Mutating a nanobody against a thiamine phosphate synthase/TenI domain protein

The target, a thiamine phosphate synthase/TenI domain-containing protein from Sphingomonadaceae, or possibly one domain of it, has the sequence: MANLNRNIDPRRHAWLMTDPRIDDALFATLRALPPGAGVVFRHYDLSRGERHRLFLRVRRLAQARGLRISAGGGLPGAPAHGGPRAATYPVHDRRQAVAARRAGATWLFVSPVHATRSHPGTTPLGIRRAVALAQGGGGRRVALGGMTAARWLRLRYYGFDGWAAIDGLTAR

The starting binder is a nanobody, numbered sequentially along its chain: QVQLVESGGGLVQAGGSLRLSCAASGFTISSDIVAWYRQAPGKEREWVAAISPNGSSTKYADSVKGRFTISRDNAKNTVYLQMNSLKPEDTAVYYCWVSSDNDYWGQGTQVTVSA

The site consists mostly of loops. Target Y44 lies against the nanobody's framework and CDR3, target R42 pairs with binder D103, and the target loop around H119 meets CDR1 and CDR3. All structures and binding outcomes here are computational estimates, and none has been measured.

The first variant, A35→P/S100→Y, is predicted to impair binding. In CDR1, proline lies against target Y44 as alanine did. In CDR3, tyrosine rests on target S118 and H119 but gives up serine's hydrogen bond to H119. That loss, or proline's constraint on the backbone, may be responsible, and the starting design remains the current lead.

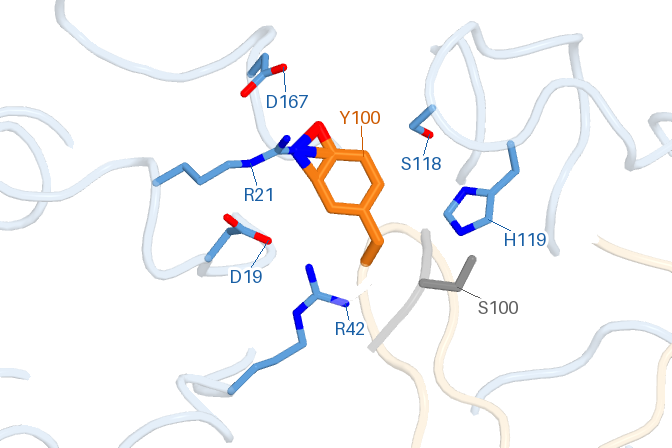
S100→Y, with the old side chain in gray, the new one in orange and target residues, including R42, S118 and H119, in blue. These views use one predicted model apiece and draw its polar contacts as dashes; the text counts only contacts that most of the models share.

With W97→Y/S99→Q/N102→F, all in CDR3, predicted affinity rises. Y97 still touches target Y44, without tryptophan's hydrogen bond. The longer Q99 reaches the target backbone at H43 and Y44, while F102 trades asparagine's hydrogen bonds for packing against target H92, S111, P112, T122 and L144, a partly nonpolar surface suited to a ring. Binder D101 also gains a salt bridge to target R21. No mutation can be credited alone, and all three pass into the current lead.

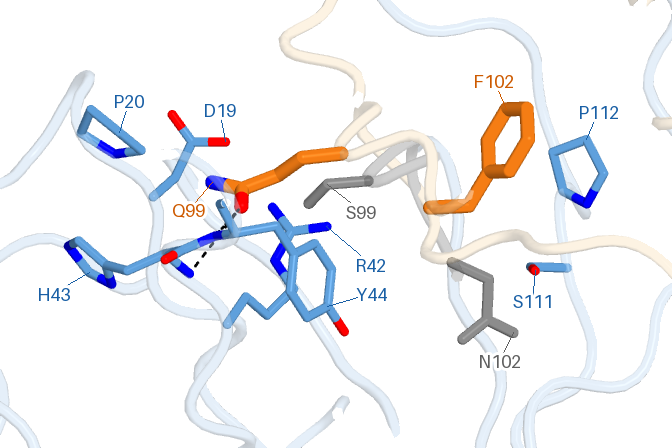
N102→F and S99→Q, with target R42, H43, Y44, S111 and P112.

D101→T/D103→L sharply lowers predicted affinity, leaving no reliable model of the complex. In the current lead, D101 pairs with target R21 and hydrogen-bonds to T116, S118 and H119, while D103 pairs with target R42. Neutral replacements cannot form these salt bridges, a likely cause.

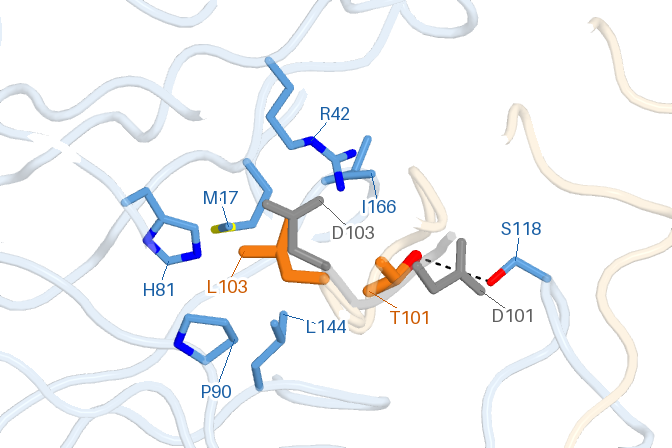
D103→L and D101→T, with target R42, H81 and S118.

For I33→N/Y97→F, predicted affinity falls steeply and the binder's placement becomes uncertain. I33 in CDR1 normally covers target P20 and D45, and polar asparagine may suit the proline ring poorly. Phenylalanine removes only the hydroxyl of Y97, whose packing on target Y44 does not explain such a loss.

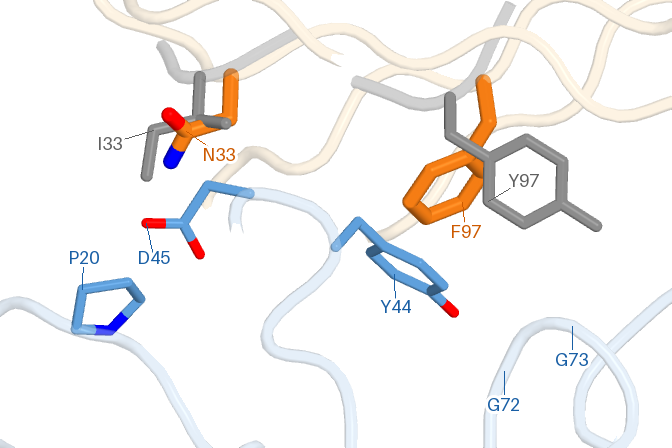
I33→N and Y97→F, with target P20, Y44, D45 and G73.

F27→K/Y97→E is predicted to impair binding severely, and no dependable pose emerges. The rings being replaced lie against target T122 and Y44, respectively. Flexible, charged side chains probably substitute poorly for these flat surfaces, and the current lead stands.

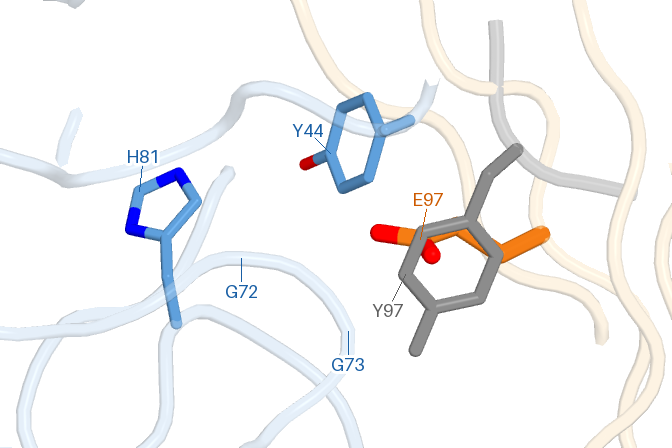
Y97→E, with target Y44, G72, G73 and H81.

G26→S/S100→G is predicted to improve binding. Both positions keep their backbone hydrogen bonds, 26 in CDR1 to target T123 and 100 in CDR3 to target R42, while binder F102 loses touch with target T122. The contacts do not explain the gain, although glycine might let CDR3 settle more easily. Both mutations join the current lead.

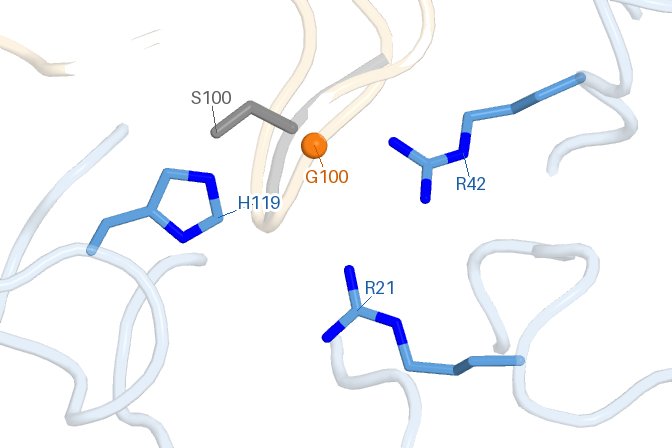
S100→G, with target R21, R42 and H119.

Predicted affinity falls sharply with K59→P/D103→E. In CDR2, proline rests on target D45, L46 and S47 but forfeits lysine's salt bridge to E50. E103 still engages target R42 and H81, yet its backbone hydrogen bond to H92 disappears, as does that between binder S26 and target T123. The lost charge pair or a shift caused by the longer acid could be responsible.

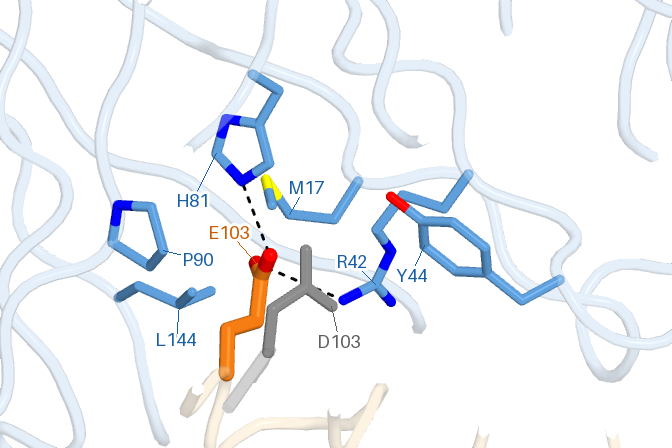
D103→E, with target R42, H81 and P90.

S26→G/Q99→W brings a large fall in predicted affinity, with no convincing bound arrangement. Glycine at 26 made the same backbone bond in earlier leads, so suspicion rests on tryptophan. Q99 hydrogen-bonds to target D19 and the backbone of H43 and Y44, which a bulky ring is unlikely to reproduce.

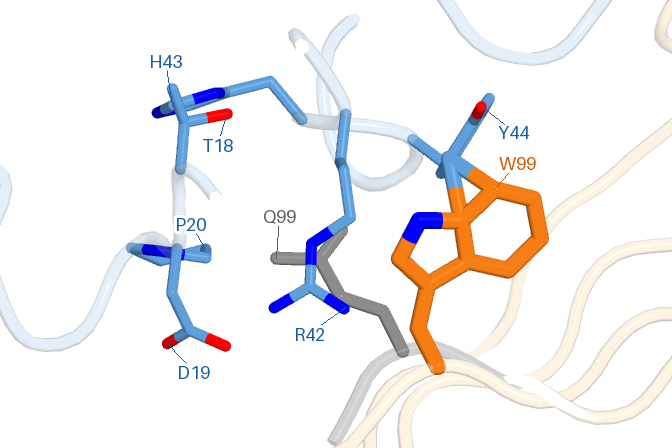
Q99→W, with target D19, R42, H43 and Y44.

Q99→W/G100→T is also predicted to impair binding greatly, and the complex cannot be modelled with confidence. Besides removing glutamine's amide, it adds a branched side chain where the binder's backbone meets target R42. The shared tryptophan may suffice to explain both results, leaving threonine's effect unknown.

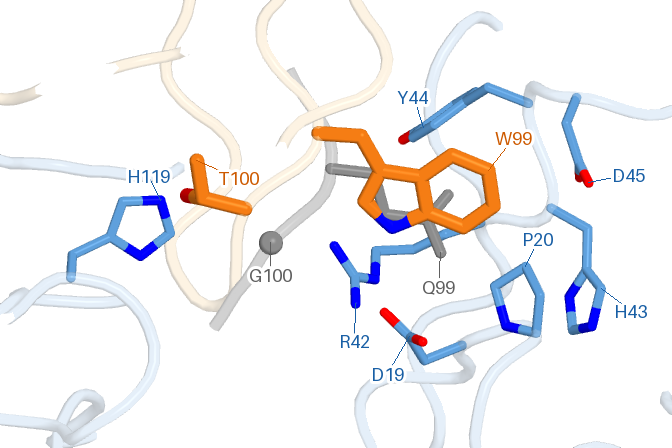
Q99→W and G100→T, with target D19, R42, Y44 and H119.

Under S31→N/I33→F/D103→N, predicted affinity drops far below that of the current lead, and the pose is unresolved. S31 in CDR1 only grazes target S118 and H119. Likelier causes are a larger side chain against target P20 and D45, or the loss of charge opposite target R42, even though asparagine preserves aspartate's shape.

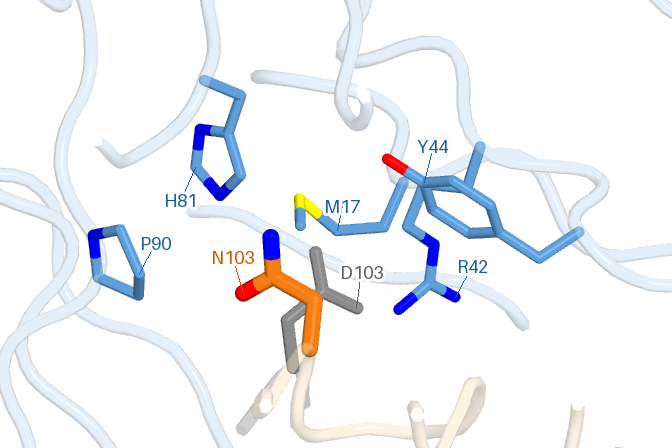
D103→N, with target R42, Y44 and H81.

I33→Y/D103→G lowers predicted affinity markedly. Y33 covers target P20 and D45 as isoleucine did, but G103 scarcely reaches target R42, and the bonds to H81 and H92 vanish with the salt bridge. Binder V2 and S26 also lose contacts, suggesting that D103 helps position the whole nanobody.

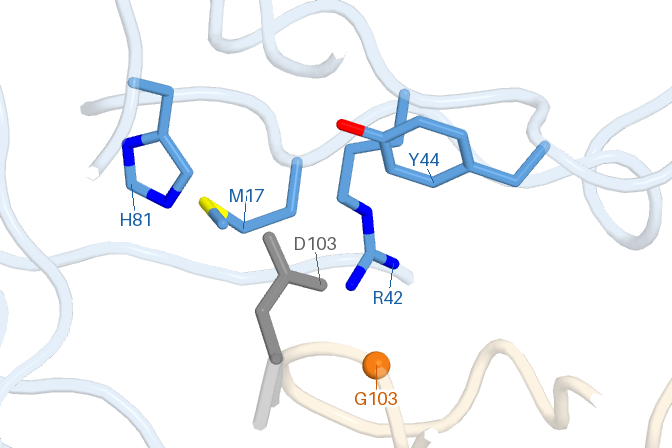
D103→G, with target M17, R42, Y44 and H81.

K59→Y/Y104→Q is predicted to impair binding heavily and yields no trustworthy complex. It removes the charge facing target E50 along with the CDR3 ring that lies on target H92 and hydrogen-bonds to Q96. Either loss could matter.

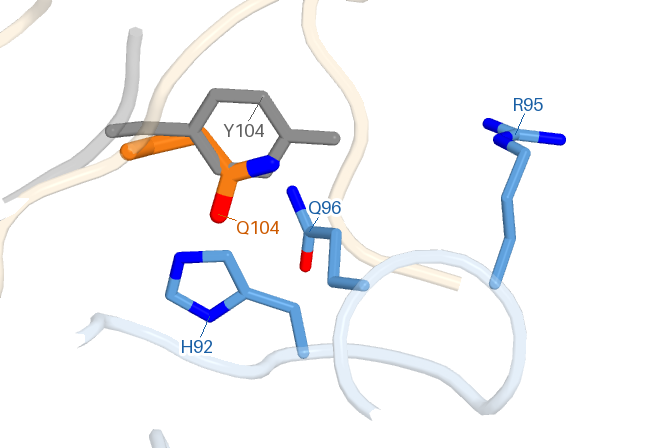
Y104→Q, with target H92, R95 and Q96.

With T28→I/Y97→F/Q99→D, predicted affinity plunges and docking is again uncertain. T28 in CDR1 makes only marginal contact, and F97 retains a ring for target Y44. Aspartate at 99 is shorter than glutamine and would bring a negative charge near target D19, a plausible source of repulsion.

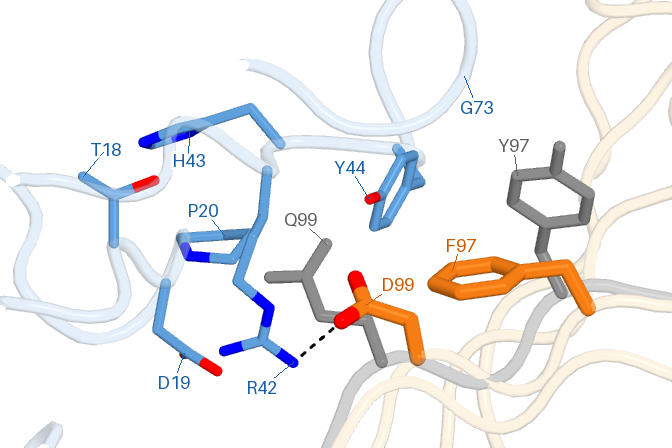
Q99→D and Y97→F, with target D19, H43, Y44 and G73.

T28→I/S31→D/Y104→F causes a large decline in predicted affinity. I28 gains a backbone hydrogen bond to target T122, and D31 merely brushes S118. F104 stays against target H92 but cannot hydrogen-bond to Q96, and binder V2, S26 and A35 lose contacts. The tyrosine hydroxyl may matter, though these modest changes do not clearly account for so large a fall.

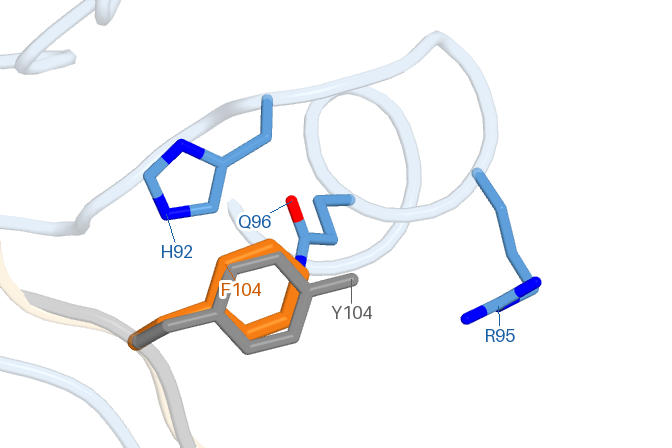
Y104→F, with target H92, R95 and Q96.

Predicted affinity falls steeply for D101→Q/F102→W, which has no credible pose. Glutamine can hydrogen-bond but cannot replace the salt bridge to target R21, and tryptophan may crowd the space that F102 fills beside target P112 and L144.

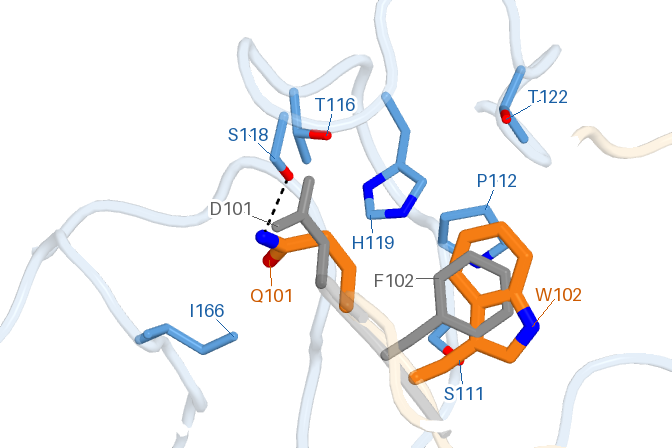
D101→Q and F102→W, with target S111, P112, T116, S118 and H119.

K59→P/Q99→D/F102→Y is predicted to impair binding severely, with the binder's position left in doubt. It removes the salt bridge to target E50, again places an acid near target D19, and adds a hydroxyl to the ring beside target P112 and L144. These effects cannot be separated.

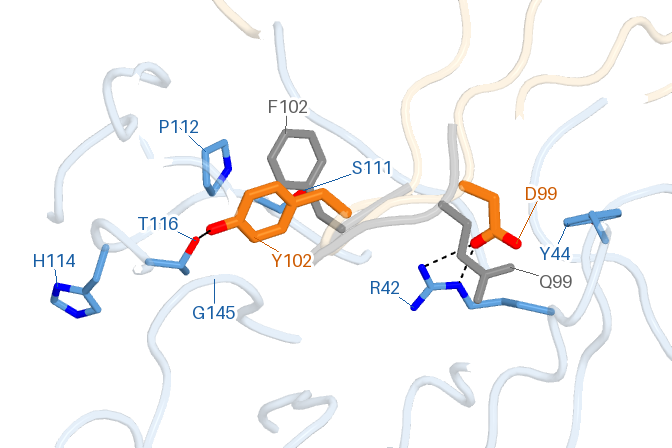
F102→Y and Q99→D, with target R42, Y44, S111 and P112.

The best design overall carries G26→S/W97→Y/S99→Q/S100→G/N102→F. Its interface is modelled with confidence, and its predicted binding is far better than that of the starting nanobody: QVQLVESGGGLVQAGGSLRLSCAASSFTISSDIVAWYRQAPGKEREWVAAISPNGSSTKYADSVKGRFTISRDNAKNTVYLQMNSLKPEDTAVYYCYVQGDFDYWGQGTQVTVSA

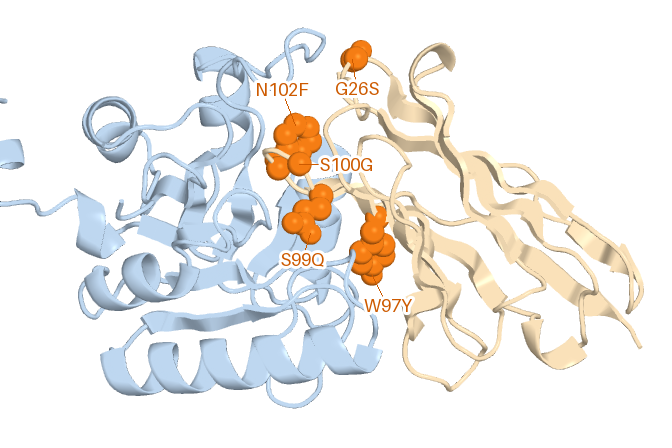
The whole final complex, with the target in pale blue, the binder in pale orange and side chains that differ from the start as orange spheres.

The predictions favor an interface carried mainly by CDR3, though every variant combines mutations and individual preferences remain inferences. Aspartates at binder positions 101 and 103 answer target R21 and R42 and bond to nearby histidines. Glutamine at 99 reaches target D19 and the H43–Y44 backbone, glycine suits 100, and phenylalanine at 102 covers target P112 and L144. Tyrosine at 97 joins binder A35 and Y37 around target Y44, while tyrosine at 104 engages target H92 and Q96. Outside CDR3, the predictions favor keeping I33 against target P20 and K59 opposite target E50.

On the same evidence, the changes to avoid are neutralizing either aspartate, lengthening D103, placing an acid or a bulky ring at 99, and enlarging the side chain at 100 or 102. Even conservative exchanges warrant caution, since every variant with phenylalanine in place of Y97 or Y104 is predicted to bind much more weakly.